A surface that mixes positive charge with small nonpolar patches poses a particular chemical problem: a binder must accommodate charged groups that water already solvates well while fitting closely against the hydrocarbon between them. The target here, an HTH merR-type domain-containing protein, presents such a surface, and the binder is a helical miniprotein of 69 residues. All structures and effects on binding are predictions rather than measurements, and they may be mistaken.

Target sequence: MNPVPPRPTPTRPTSSRPTPSRRHAPRPELADARREGLHDIGEAAAASGVSARMIRHYEATGLIPPAARSFANYRLYSDADVHRLRFIQRARRLGFPIAQIATLLALWNDTGRASCDVKRLAEQHAAELAGRIAELQSMQRTLVELAERCGGDARPDCPILDDLAGSASTRSRRK

Starting binder sequence: SPSEEEVERIIKEAIRLFRKLLETGKEKDFNELMDFIIDNRDKDDERLKRFFMIIAEFALEFMERAEQQ

Here is the predicted structure of the unmutated complex.
């Protein structure tokens, strides 16, 4: 009637982890991690559109948390990590600097998307971009004016070179 | 928080790994530098935090530029 022993704990047949020290939470095998929806770095890169190199960079600089590891030491990324990577990629495409992306991520984590002040940060960034556009337009106009005065002639009298060097006053030397 | 001597050792090792990356251009050396940074970035020292951000960015720029060549 009572078969048996519950089992003493199986063995592994080595059964489980022979090498590492005794940990309370063993690392999963890669196949098992994939069945639970975790991704290796190649899969996370494909799903997010962020290169594996950039994922490692973001991990090192703290924009994403350190990856968990499989038994064979592969880095494992959750669906939440993939969504975070997509967020970072889109913010980078909009021209946000890394420090502002870190702020946006912190707002996303703390208050949730519906209560976040993301609209205010986007409006601030758009105003910053408008200022950069005005600066670039001013530089463009200056270059066009200098190019017309330069005429494509010999270097020594080219105002583009003088303006770039910041040396109009030092150009009084011969040569 | 770490001692000045420990901070200097960490910086010297990160520079050694970075120089190795510059000589080889290999992804495994980039990843080794990133792993070193991840293992040490939680030390409570602002100089070290700034150094890690800078060297990680230089390593990335180097790898991206090498690929374009």
């Amino acid at each position: 009637m009572n078969p048996v022993p519950p089992r003493p704990t199986p063995t592994r047949p080595t059964s489980s982890r022979p090498t590492p020290s005794r940990r309370h939470a063993p690392r999963p095998e890669l196949a098992d991690a994939r069945r639970e929806g975790l991704h290796d770095i190649g899969e996370a890169a494909a799903a997010s559109g962020v290169s594996a190199r950039m994922i490692r960079h973001y991990e090192a600089t703290g924009l994403i948390p350190p990856a968990a590891r499989s038994f064979a030491n592969y880095r494992l990324y959750s669906d939440a990590d993939v969504h975070r990577l997509r967020f970072i990629q889109r913010a980078r495409r909009l021209g946000f600097p890394i420090a502002q992306i870190a702020t946006l991520l912190a707002l996303w984590n703390d208050t949730g998307r519906a209560s976040c002040d993301v609209k205010r940060l986007a409006e601030q960034h758009a105003a910053e971009l408008a200022g950069r556009i005005a600066e670039l337009q001013s530089m463009q106009r200056t270059l066009v004016e200098l190019a017309e005065r330069c005429g494509g002639d010999a270097r020594p009298d080219c105002p583009i070179l003088d303006d770039l060097a910041g040396s109009a006053s030092t150009r009084s030397r011969r040569k | 928080s770490p001692s000045e001597e420990e901070v200097e050792r960490i910086i010297k090792e990160a520079i050694r790994l970075f120089r190795k990356l510059l000589e080889t251009g290999k992804e495994k050396d980039f990843n080794e530098l990133m792993d070193f940074i991840i293992d040490n970035r939680d030390k409570d020292d602002e100089r070290l935090k700034r150094f890690f951000m800078i060297i990680a960015e230089f390593a990335l720029e180097f790898m991206e530029r090498a690929e374009q060549q």

Binder helix 2 forms salt bridges from Glu27 to target Arg53 and from Asp35 to target Arg56, Arg69 and Arg75, while its Phe30, Met34, Ile37 and Ile38 supply nonpolar contacts. On binder helix 3, Met53, Leu60 and Met63 lie against the target, Glu57 hydrogen-bonds to target His57, and Glu64 and Glu67 both pair with target Arg53. Mutations always refer to the binder, and each design is compared with the parent sequence, meaning the best one so far.

Ile37→Met + Arg41→Lys is predicted to bind worse than the starting sequence. In the parent sequence, Ile37 rests on target Ala60, and Arg41, in a loop, grazes the target around Glu59 to Pro66. Methionine is more flexible than isoleucine, and lysine keeps the charge of arginine with fewer hydrogen-bond donors. The variant has no reliable placement on the target, and either change could be responsible.

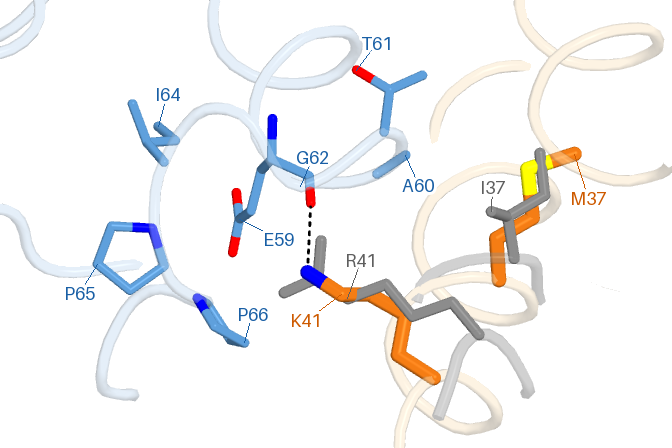
Ile37→Met + Arg41→Lys near target Glu59, Ala60 and Pro66, with old side chains in gray, new ones in orange and target residues in blue. Dashes in these pictures mark polar contacts in a single prediction; a bond that most other predictions lack is treated as absent in the text.

With Glu67→Leu, the modelled interaction gets much weaker. Glu67, near the end of helix 3, forms a salt bridge with target Arg53 that leucine cannot make. The complex can no longer be modelled with confidence, which suggests that this charge matters despite its position near the terminus.

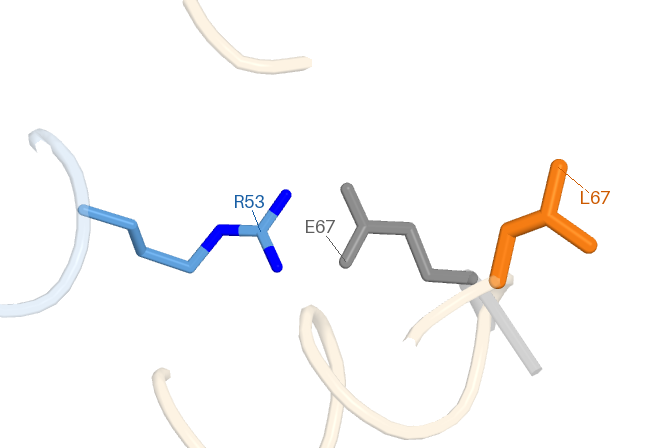
Glu67→Leu beside target Arg53, overlaid on the parent pose.

Met63→Trp comes out far behind in the prediction. The slender, flexible methionine lies against target Arg53, and a rigid indole may be too bulky for that space. Although tryptophan often stacks well on arginine, no dependable pose emerges to show such a contact.

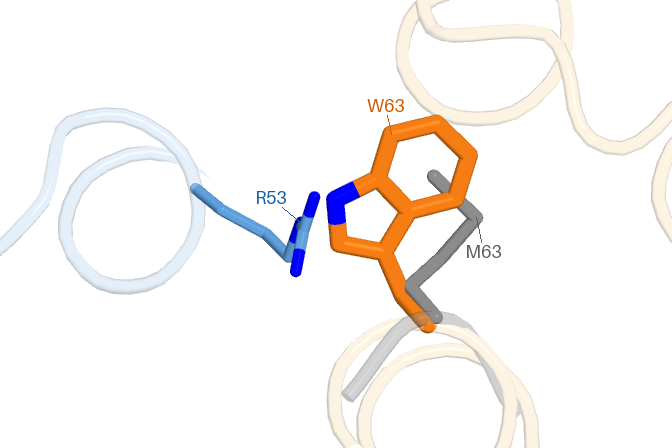
Met63→Trp beside target Arg53, overlaid on the parent pose.

For Phe30→Leu + Arg41→Ile, predicted binding is much weaker. Phe30 offers target Arg53 a flat aromatic face, which leucine lacks, while isoleucine removes the charge and hydrogen-bond donors from binder position 41. The binding mode becomes uncertain, and the two effects cannot be separated.

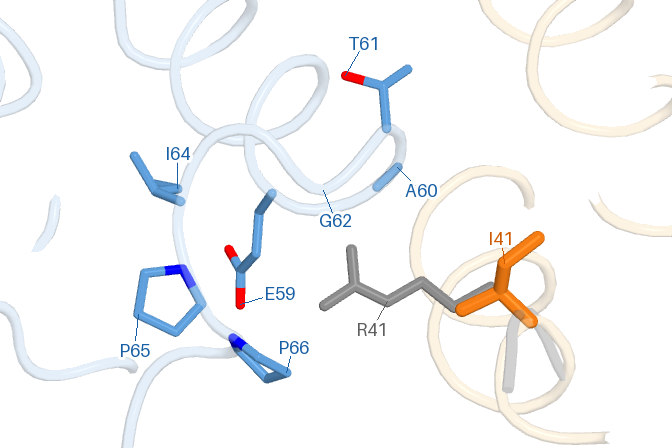
Arg41→Ile near target Glu59, Ala60 and Pro66, overlaid on the parent pose.

Met34→Asp + Ile37→Leu is predicted to bind far worse. Met34 covers target Arg56 and Ala60, and Ile37 also leans on that alanine. Aspartate puts a short, charged group in place of nonpolar cover, a plausible cost even next to an arginine, though the altered branching of leucine may contribute. No convincing pose remains.

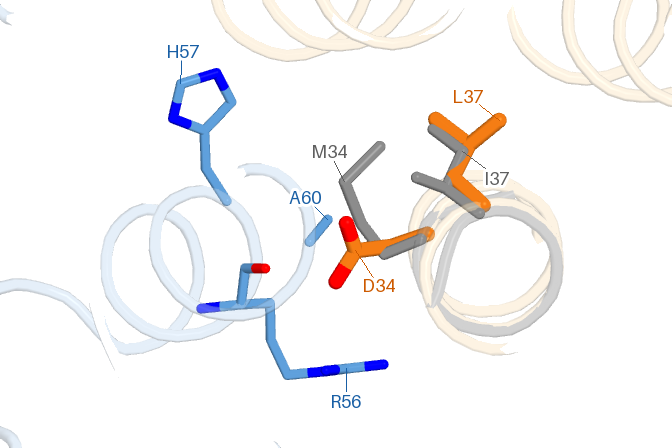
Met34→Asp + Ile37→Leu near target Arg56, His57 and Ala60, overlaid on the parent pose.

Leu60→Tyr + Glu64→Gln falls well behind in the prediction. Binder Leu60 nestles among target Arg53, Met54 and His57, where a tyrosine ring could cause crowding, and glutamine lacks the charge with which Glu64 pairs with that arginine. The new contacts are too uncertain to assign the loss to either.

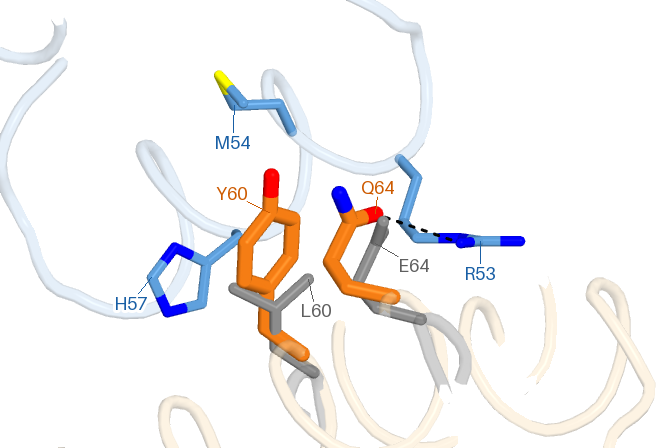
Leu60→Tyr + Glu64→Gln with target Arg53, Met54 and His57.

The modelled interaction gets weaker with Met34→Tyr + Arg41→Met. Tyrosine brings a stiff ring to the spot where methionine adapts to target Arg56 and Ala60, and the loop mutation removes a positive charge near target Glu59. Both are possible causes, but the variant has no trustworthy pose in which to examine them.

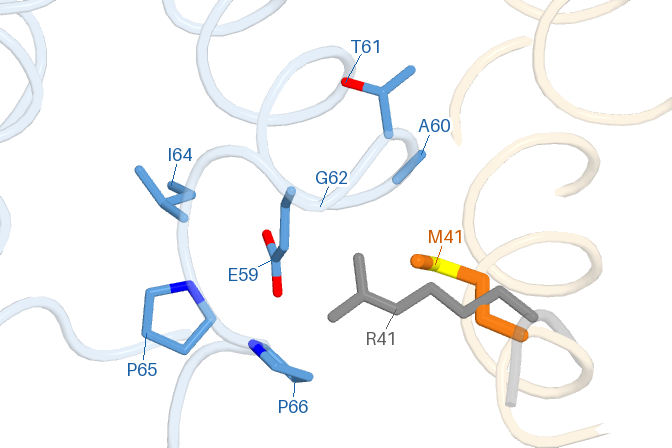
Arg41→Met near target Glu59, Ala60 and Pro66, overlaid on the parent pose.

Glu67→Lys is predicted to bind much worse. It replaces a salt-bridge partner of target Arg53 with a like charge, and the binder's placement is left in doubt. Together with the leucine result, this points to a need for negative charge at binder position 67.

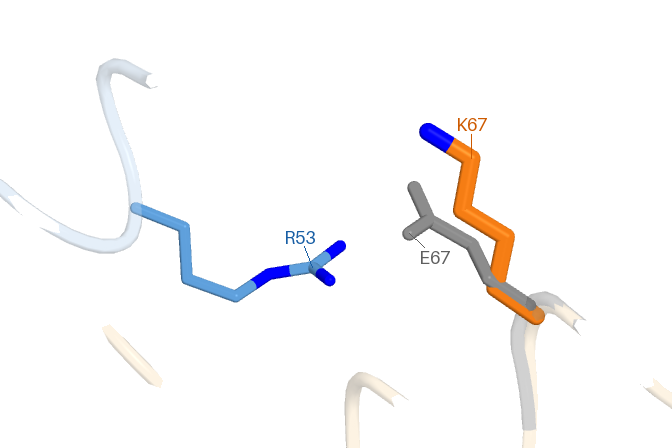
Glu67→Lys beside target Arg53, overlaid on the parent pose.

Asn31→Asp + Glu57→Asn comes out ahead in the prediction and becomes the parent sequence. Asn31 only brushes target Arg56, whereas the similarly sized Asp31 forms a salt bridge with it. Binder Asn57 keeps the hydrogen bond that glutamate makes to target His57, so that bond does not require a charge. The added ion pair is a likely source of the gain, although the mutations are not tested separately.

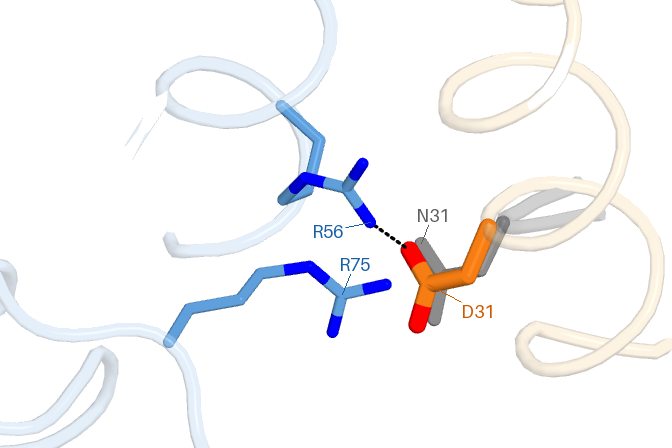
Asn31→Asp with target Arg56 and Arg75.

Predicted binding is far weaker for Asp31→Gln + Arg41→Tyr. Neutral glutamine gives up the new salt bridge to target Arg56, and tyrosine replaces an arginine that lightly touches target Glu59 to Gly62. The complex is poorly defined, and the loss may stem from either position or both.

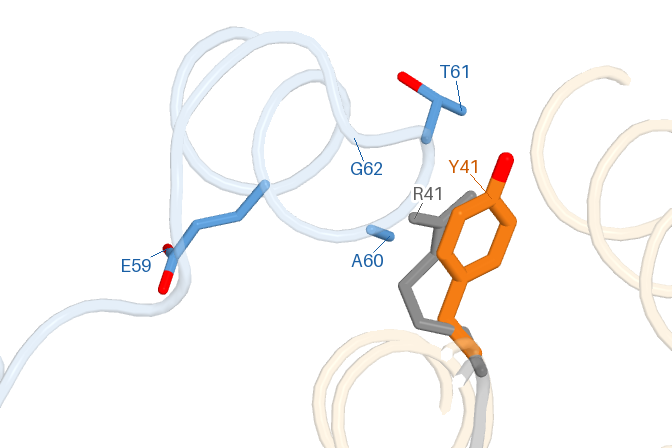
Arg41→Tyr near target Glu59 to Gly62, overlaid on the parent pose.

Asp31→Glu is predicted to bind worse. Glutamate retains the salt bridge to target Arg56 and also lies along that side chain, so the contacts alone do not explain the decline. The longer side chain may lose more freedom on binding or pair with less favorable geometry.

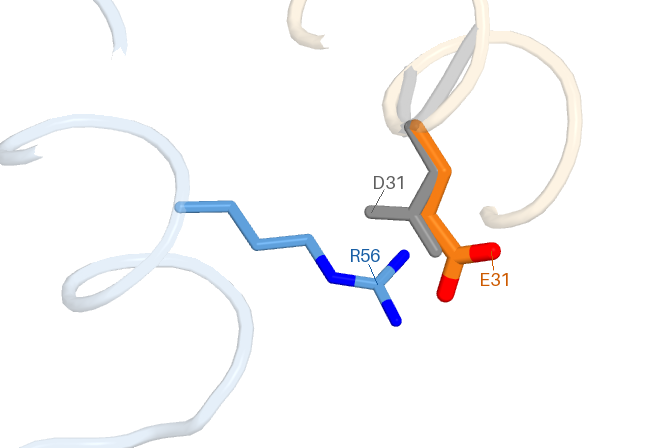
Asp31→Glu beside target Arg56, with the parent binder overlaid on the variant's pose.

With Ile11→Met + Glu67→Asp, the modelled interaction gets stronger, and both mutations are carried forward. Binder position 11, in helix 1, has no lasting contact with the target as either residue. Asp67 preserves the salt bridge to target Arg53 on a shorter side chain. A better-placed carboxylate or an indirect effect through the binder's fold could account for the gain, but the contacts do not distinguish them.

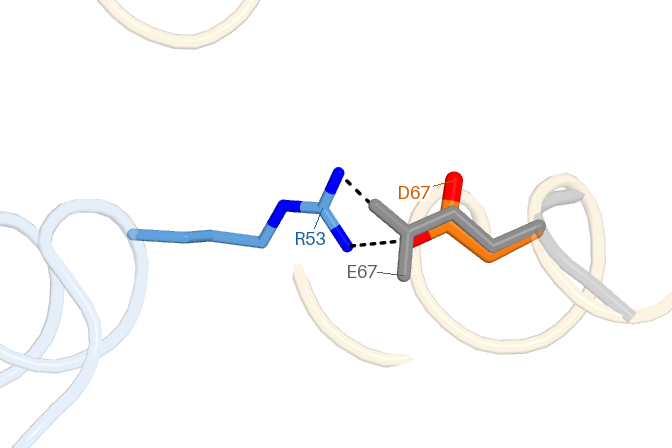
Glu67→Asp beside target Arg53.

Ala56→Tyr finishes far behind in the prediction. This binder alanine in helix 3 just reaches target His57 and Thr61. The variant cannot be placed reliably, and a reasonable inference is that the light contact reflects a narrow gap, with room for a methyl group but not a phenol ring.

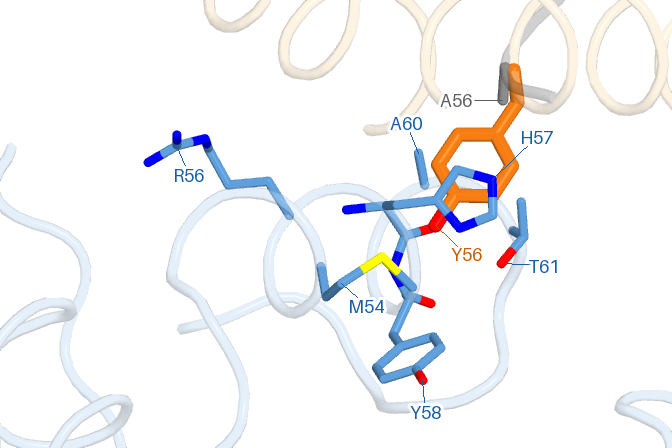
Ala56→Tyr near target His57, Ala60 and Thr61, overlaid on the parent pose.

Glu27→Asp + Asp67→Asn is predicted to bind much worse. Asp27 still forms a salt bridge with target Arg53, but Asn67 makes only a glancing contact where aspartate forms an ion pair. The lost charge fits the leucine and lysine results at binder position 67, although shortening residue 27 may add to the cost.

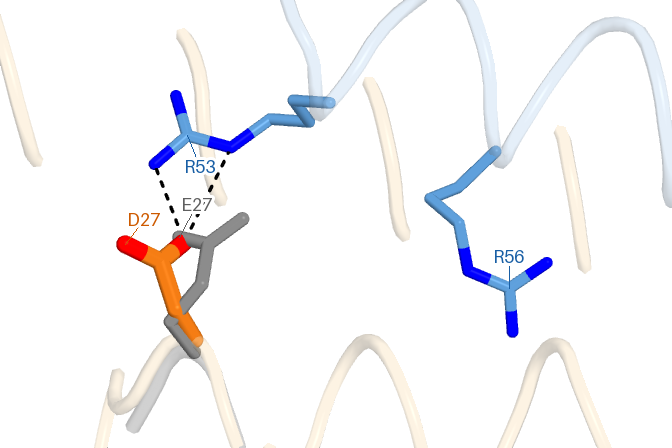
Glu27→Asp with target Arg53 and Arg56.

For Met34→Glu + Asn57→Ser, the modelled interaction is far weaker. A carboxylate again replaces the methionine covering target Arg56 and Ala60, and serine may be too short to maintain the hydrogen bond to target His57. With no dependable pose and two changes at once, neither explanation is established.

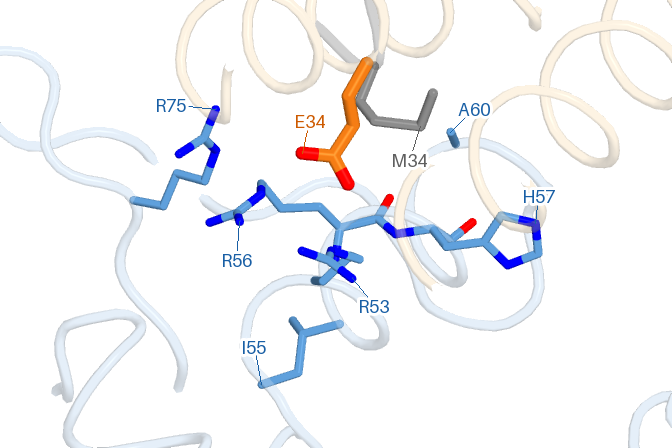
Met34→Glu near target Arg56, His57 and Ala60, overlaid on the parent pose.

Leu60→Ile + Glu64→Gln comes out behind in the prediction. Binder Ile60 touches the same target residues as leucine, Arg53, Met54 and His57, while Gln64 trades the salt bridge to that arginine for faint contact with it and Met54. The lost pairing is the visible change, but β-branched isoleucine also suits a helix less well than leucine.

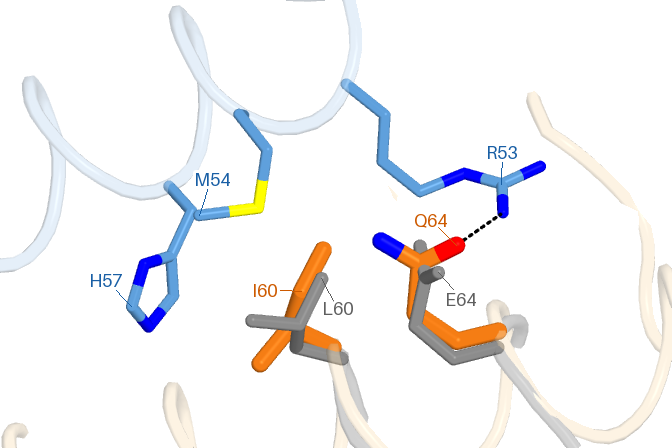
Leu60→Ile + Glu64→Gln with target Arg53, Met54 and His57.

Phe58→Lys is predicted to bind better and is retained. Neither side chain at this helix 3 position makes steady contact with the target, and the salt bridge from binder Glu64 to target Arg53 disappears, so that pairing is dispensable in this background. The contacts do not explain the gain, which may arise indirectly from a change in how the helix sits.

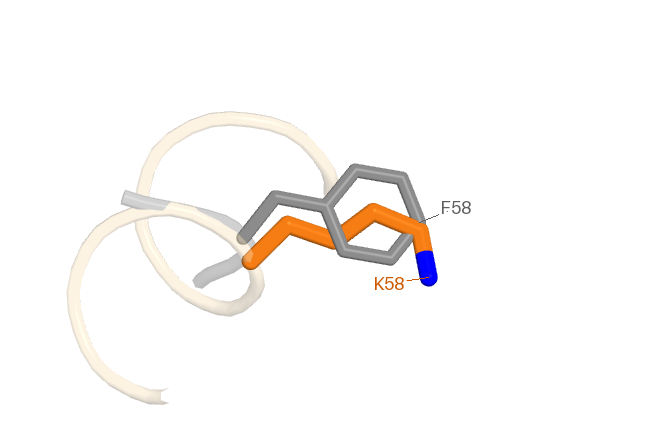
Phe58→Lys, with no target residue close enough to be drawn.

The best design overall is this last one, which carries Ile11→Met + Asn31→Asp + Glu57→Asn + Phe58→Lys + Glu67→Asp. It is predicted to bind far better than the starting sequence, and its interface is modelled with confidence. Its unchanged Arg41 now hydrogen-bonds to the backbone of target Glu59.

Final binder sequence: SPSEEEVERIMKEAIRLFRKLLETGKEKDFDELMDFIIDNRDKDDERLKRFFMIIANKALEFMERADQQ

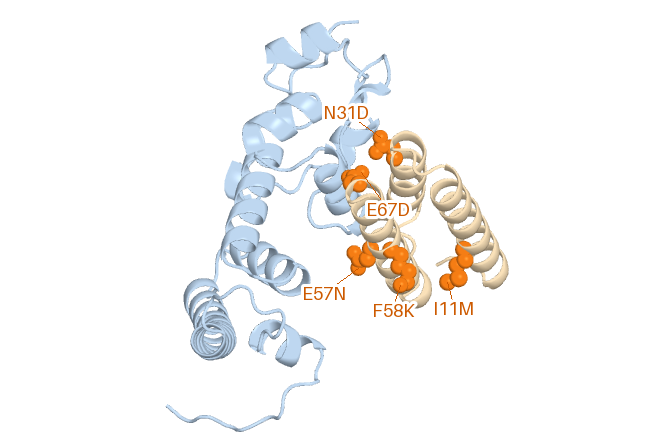
The final complex, with the target in pale blue, the binder in pale orange and side chains that differ from the start as orange spheres.

Against this target, the predictions favor carboxylates placed to meet the arginines. Binder Glu27 and Asp67 pair with target Arg53, Asp31 with target Arg56, and Asp35 with target Arg56, Arg69 and Arg75. Aspartate is preferred to glutamate at binder position 31, and position 67 appears to need an acid. Between these charges, the favored design keeps closely fitted nonpolar side chains: Phe30 and Met63 on target Arg53, Leu60 among target Arg53, Met54 and His57, Met34, Ile37 and Ile38 around target Ala60, and Met53 on target Thr61. Binder Asn57 and Arg41 provide the hydrogen bonds.

The predictions most clearly disfavor leucine or lysine at binder position 67 and large aromatic rings at binder positions 56 and 63. They also argue for keeping Met34, Arg41 and Leu60, and against adding acids where methionine provides nonpolar cover, though those replacements are only ever tested alongside a second mutation.